Mutating a minibinder against a Hyphomicrobiales integrase

The target was an integrase from Hyphomicrobiales, possibly a single domain of it.

Target sequence: MPEYWAVKGTLSEREIGKLLAACAQTRYPARNRAIVLLACDAGLTPKEISGLRRFAVQTDDGLVGDHISLAGKKGKYLKPRRIPLAPNGRLKRALIEVLESFPGSPNDPLIVSERALFGDREGDLPGISVYQEMRPTSIGYVLWKLADKARVSMDGGRDARRTFIVRAGRTMKQVGGTARDVQALAGHRSLETTQRLLEADWKAQTRAIRALFDPSPEDA

Starting binder: SSASSAAKEVVRSVARDLQDFFDSSDDDDEDAPSVDEALAAVLELAKKLGLSEEETSELKDEVYLRN

Predicted starting complex, target first:
Amino acid sequence: MPEYWAVKGTLSEREIGKLLAACAQTRYPARNRAIVLLACDAGLTPKEISGLRRFAVQTDDGLVGDHISLAGKKGKYLKPRRIPLAPNGRLKRALIEVLESFPGSPNDPLIVSERALFGDREGDLPGISVYQEMRPTSIGYVLWKLADKARVSMDGGRDARRTFIVRAGRTMKQVGGTARDVQALAGHRSLETTQRLLEADWKAQTRAIRALFDPSPEDA
Amino acid sequence: SSASSAAKEVVRSVARDLQDFFDSSDDDDEDAPSVDEALAAVLELAKKLGLSEEETSELKDEVYLRN
């Protein structure tokens, strides 16, 4: 997909590639690749990534399926939705890797806290190994550290999610979809929220074209 | 330079409070404060209280990675 113009606060494919390459130099590369791609390629917020269970991405037989199931919660959460997985896409491969790296039951967290993996074993209950979910701020901090390591300028999960939404909007027109289809993927309670992001992207594209082909001395 | 134990405790307390605030924010609000903005606030506070960059990084790892 061509990336003529970025909306302020979105990532290019080159920048996403740098984040993914940096994951290999971390203590938990499979987990970190999944965090990056859940945000960039599925638009999940840190709270949604934190709350994911293994069954949310699995079929009944424990294999990664064809979608991510996001159950809604009361309060300050996005709407429940399903997000399709491209059959040969990088996100599906990353989910397979993380499930293989951290065996568990369907109701275990997909993204596991570092304390639960290699924390103080004397501080845990005797004879019990309990996976705990990674907190949303911890997921955001992982993204921040990856961006710093990769020398990518981004506002972590916010920019990654905006990248997904904007790209979905551009692609949706090509496949005959609408802003409501983008809203369904983004989980926005109001279509207006989705429309504001898509309009901002269009305005940024319009400004870039005008600067390139119709520059004004007053705008220089 | 080494910061006092009291300064470090203030920064740690604020970092935990910002974590709790962010974790309860509205996901549907695309303009809500981000984790990066919370991290920047912690960094600015640490700088004003005299923590080194190394001390600040270790404290952020303690609060956000190991908890």

All structures and effects on binding described here were computed, not measured.

1. The first round made A32G+A38G, written A32->G+A38->G, in the binder. Loop residue A32 had hydrogen-bonded to target R158 through its backbone, while A38, in helix 2, had no lasting contact. Predicted binding went up, and this became the working design. G32 kept the backbone bond and G38 stayed off the target, so neither site's contacts explained the gain.

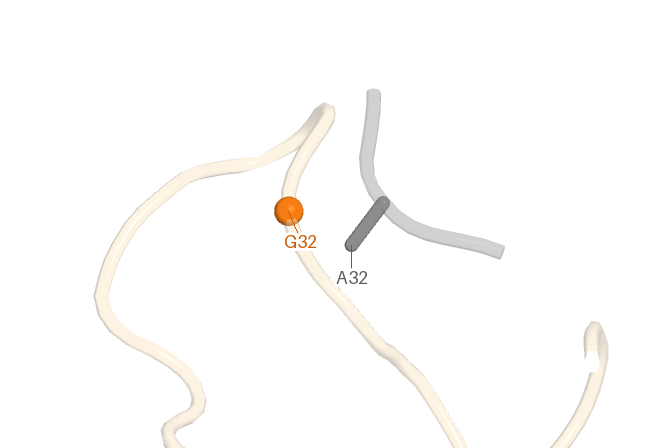
The A32->G site, with no target residue near enough to draw; close-ups show old side chains gray, new ones orange and target residues blue. Throughout, dashed lines are the polar contacts of just the one model drawn; only those that persist from model to model count as bonds in the text.

2. In Q19->A+S25->D, helix 1 residue Q19 had lain against target R135 and T137 and hydrogen-bonded to S138; loop residue S25 had bonded to target K47. Predicted affinity was lower than the working design's. A19 held only target T137, and D25 traded target K47 for a salt bridge with K73, which apparently did not cover the losses.

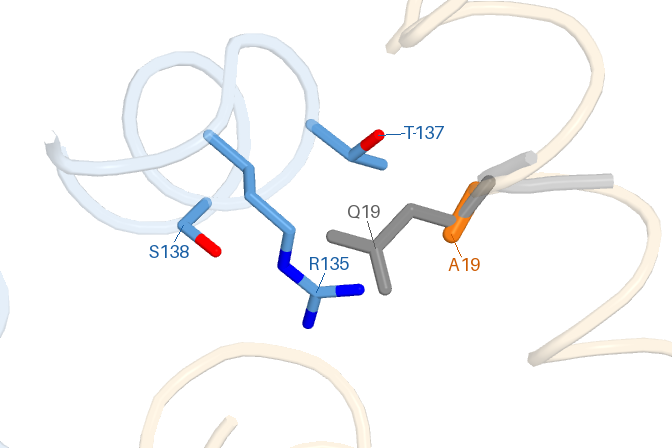
Q19->A with target R135, T137 and S138.

3. Next came E30->S+G32->Q+Y64->S. Loop residue E30 had paired with target R161 and touched H188, T193 and L197. G32 had bonded to target R158, and Y64, in helix 3, had rested on target T137 and Y141. Modelled binding suffered greatly. No reliable pose emerged, so although losing a charge and an aromatic ring might have mattered, no single mutation could be blamed.

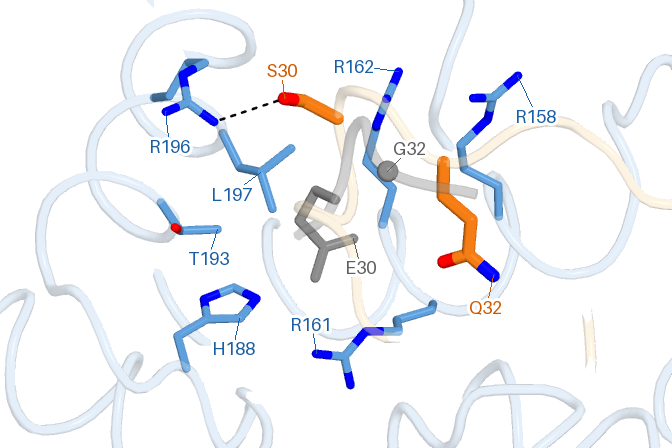
E30->S and G32->Q with target R158, R161, R162, H188 and neighbours.

4. L39->F+K60->M changed helices 2 and 3. L39 had sat against target T137, G140, Y141 and W144, and K60 against Y141. The pair was expected to improve binding and joined the working design. F39 covered the same patch, while M60 reached target W144 as well as Y141. A ring and a flexible nonpolar chain probably suited this aromatic surface, though their shares could not be separated.

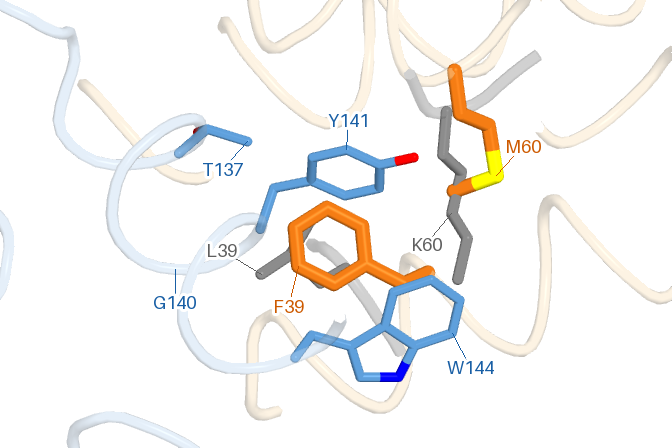
L39->F and K60->M with target T137, G140, Y141 and W144.

5. D29->V+F39->I altered a loop residue whose backbone bonded to target R158, along with the newly added phenylalanine. The computed effect was reduced affinity. V29 kept the backbone bond, but I39 lost target T137 and G140, and binder M60 lost target W144. Branched isoleucine seemed to fill the patch less well than leucine or phenylalanine, although removing D29's charge might also have counted.

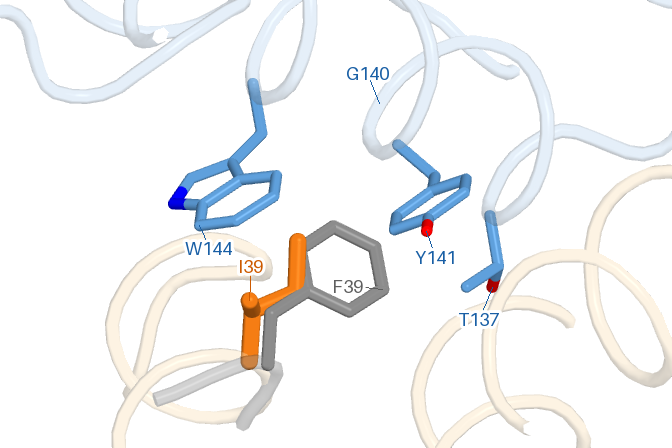
F39->I with target T137, G140, Y141 and W144.

6. In L18->V+S25->L+D28->G, helix 1 residue L18 had grazed target T137. In the loop, S25's backbone had bonded to target K47, and D28 had leaned on target L78. Predicted binding rose, and all three were carried forward. V18 made no lasting contact, L25 kept the backbone bond, and G28 only brushed the target. Binder D26 gained contact with target K76, and binder D29 moved from target R158 to Y77. Perhaps glycine let the loop settle differently.

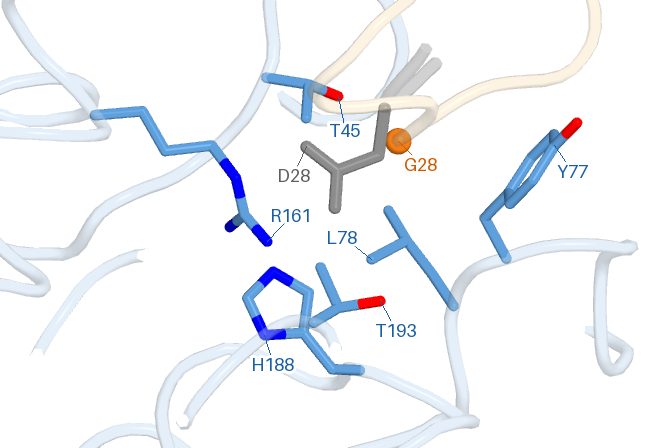
D28->G with target T45, Y77, L78 and neighbours.

7. Q19->P+L25->Y+R66->W replaced Q19, bonded to target R135, T137 and S138; L25, bonded to target K47; and R66, which skimmed target R115. Predicted affinity was far lower. The pose shifted, with Y25 at target R158 and W66 against a surface including target Y141, V142 and K145. P19 lost the hydrogen bonds, and binder D20 and D23 lost their salt bridges to target R135. Proline might have distorted helix 1, or tryptophan might have drawn the binder out of place.

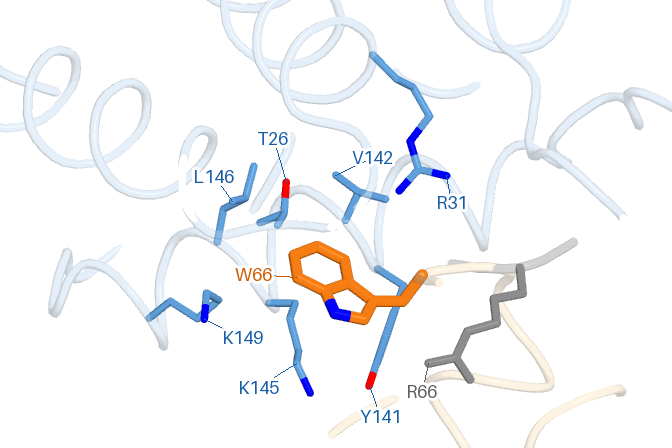
R66->W, the old binder overlaid on the new pose, with target Y141, V142, K145 and neighbours.

8. In S24->G+L43->A+Y64->F, S24 in helix 1 had brushed target K47, and L43 in helix 2 had touched target W144. Y64 had met target T137 and Y141, its backbone bonding to S138. Modelled binding was essentially unaffected, so the working design stayed. G24 and A43 made no lasting contacts, while F64 kept target Y141 and S138. The tyrosine hydroxyl appeared dispensable.

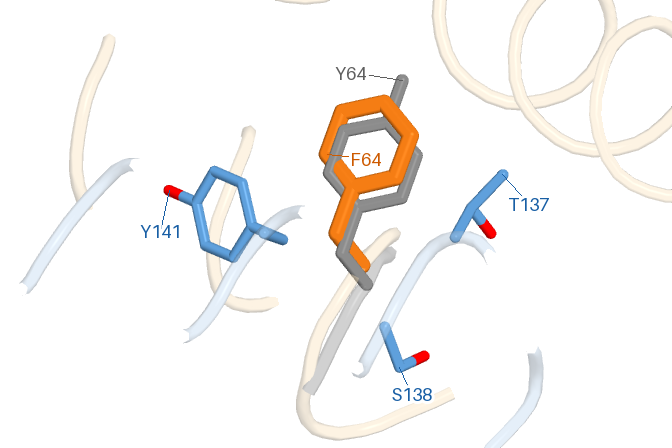
Y64->F with target T137, S138 and Y141.

9. L43->A+Y64->N revisited the leucine beside target W144 and the tyrosine beside target Y141. It was expected to leave binding about as it was, and was not kept. A43 only grazed target W144, and N64 retained the S138 bond and Y141 contact. Even the ring seemed optional, suggesting that its removal alone did not explain round 3.

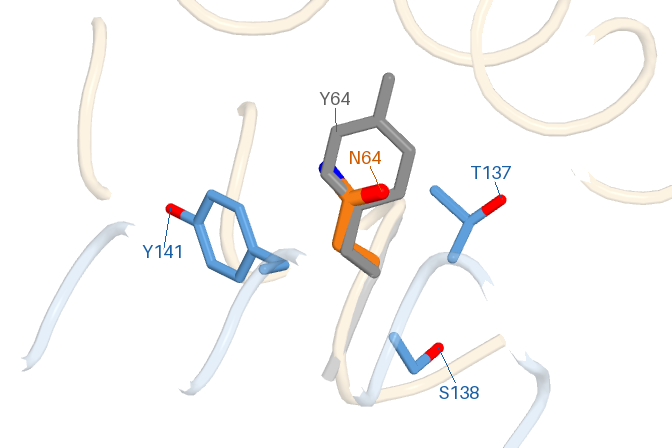
Y64->N with target T137, S138 and Y141.

10. M60->V+R66->Q changed the methionine lying across target Y141 and W144 and the arginine near target R115. It was computed to be roughly affinity-neutral and was not adopted. V60 touched only target Y141, and Q66 still skimmed R115. Reaching target W144 from position 60 therefore looked unnecessary.

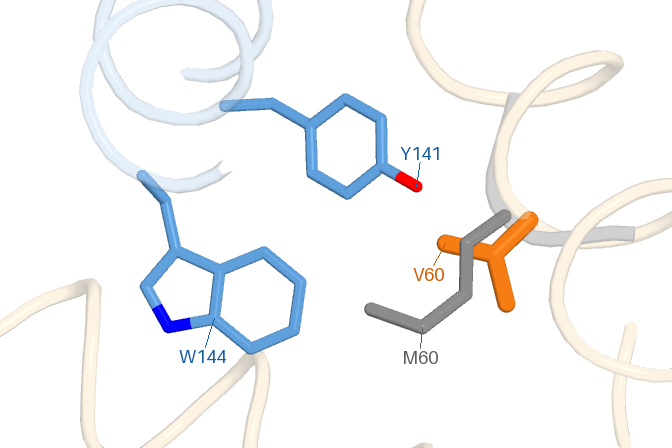
M60->V with target Y141 and W144.

11. In S24->L+D61->E, S24 had lightly touched target K47, while D61, in helix 3, had hydrogen-bonded to target Y141 and formed a salt bridge with K145. Predicted binding stayed put, as did the working design. The longer E61 lost both bonds, but L24 and binder D27 gained hydrogen bonds to target K47, possibly compensating.

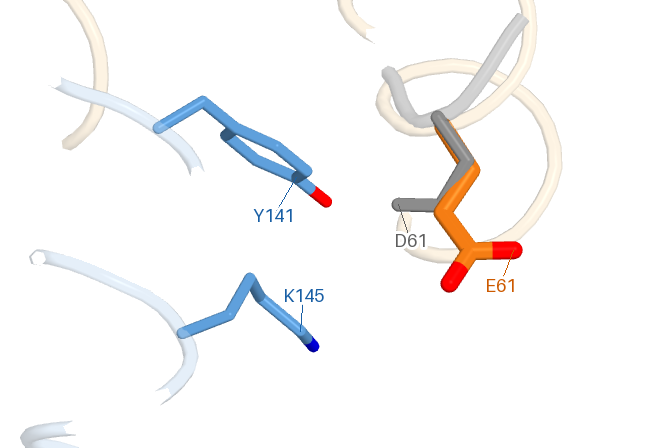
D61->E with target Y141 and K145.

12. D20->Q+S34->H replaced a helix 1 salt bridge partner of target R135 and a loop serine hydrogen-bonded to target D155. Predicted affinity was similar, and neither mutation was retained. Q20 lost steady contact, while H34 lay against target D155 and R158. Either the old bonds mattered little or the histidine offset their loss.

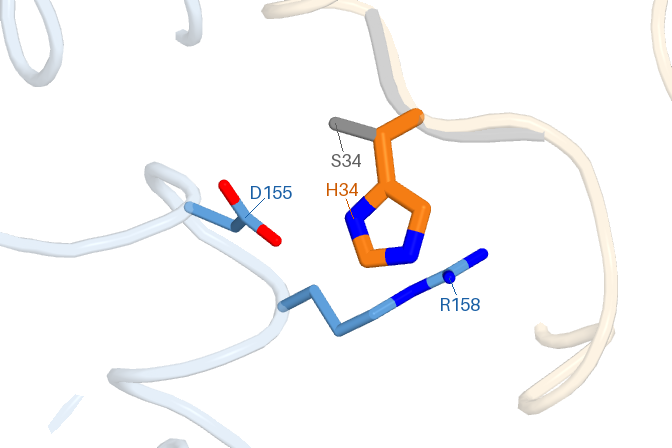
S34->H with target D155 and R158.

13. D23->A+D26->Q+D36->L removed three aspartates. D23, in helix 1, had paired with target R135 and bonded to K47 and T137. Loop residue D26 had touched target K76 and Y77. D36, in helix 2, had bonded to target G156's backbone beside W144 and the like-charged D155. Modelled binding suffered. A23 lost its bonds, Q26 stayed at target K76 and Y77, and L36 lost the G156 bond. These losses probably outweighed any relief of charge repulsion.

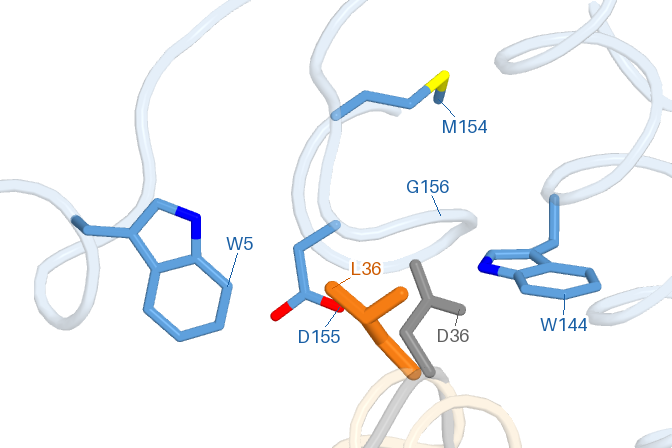
D36->L with target W144, D155, G156 and neighbours.

14. In D29->S+P33->G+R66->V, D29 had hydrogen-bonded to target Y77, loop residue P33 had grazed target R158, and R66 had grazed target R115. The set was expected to weaken binding. V66's backbone bonded to target R115, but S29 and G33 made no lasting contact, and binder D31 lost its salt bridge to target R196. Losing both the aspartate and the rigid proline might have loosened the loop.

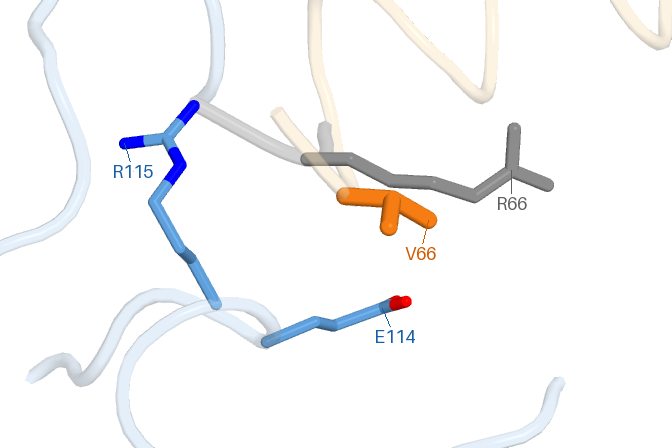
R66->V with target E114 and R115.

15. D26->L+L65->A changed the loop aspartate against target K76 and Y77 and a helix 3 leucine against target Y141. The computed effect was a large loss of affinity. Both replacements kept those contacts, though binder D27 lost target L78 and binder D29 lost its bond to target Y77. Lost charge or bulk might have contributed, but the contacts did not explain so large a drop.

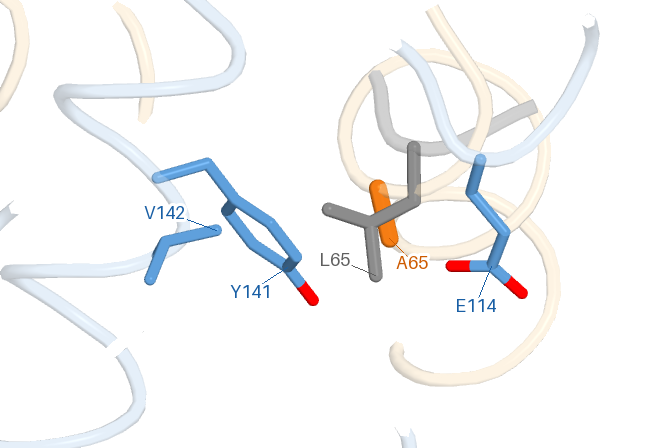
L65->A with target E114, Y141 and V142.

The best design was the one from round 6, carrying L18->V+S25->L+D28->G+A32->G+A38->G+L39->F+K60->M. It had a confidently modelled interface and was predicted to bind far better than the start.

Final binder: SSASSAAKEVVRSVARDVQDFFDSLDDGDEDGPSVDEGFAAVLELAKKLGLSEEETSELMDEVYLRN

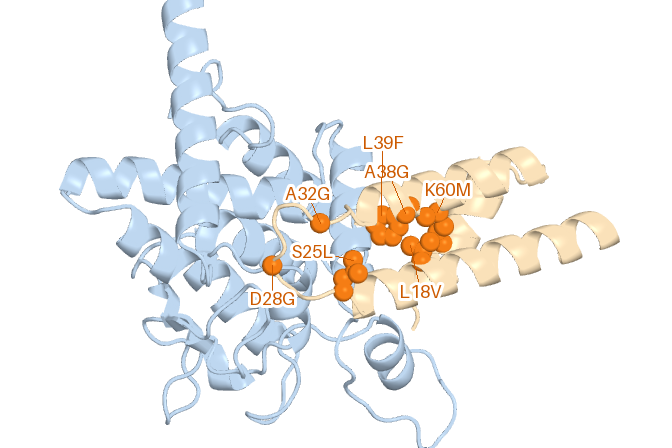
The final complex, target pale blue and binder pale orange, with mutated side chains as orange spheres.

The predictions favored nonpolar cover for target Y141 and W144, with phenylalanine at binder position 39 and leucine retained at 65; positions 43, 60 and 64 tolerated smaller side chains. They favored polar Q19 and acidic D23 facing target R135 to S138. They also favored an acidic loop, with D26 and D29 at target K76 and Y77, D27 at T45, E30 at R161 and D31 at R196, alongside glycines at binder positions 28 and 32. Variants that replaced Q19, stripped D23, D26, D29 or E30 of charge, or put isoleucine at 39 all fared worse in prediction. Those changes were the ones to avoid, with the caution that each came with other mutations.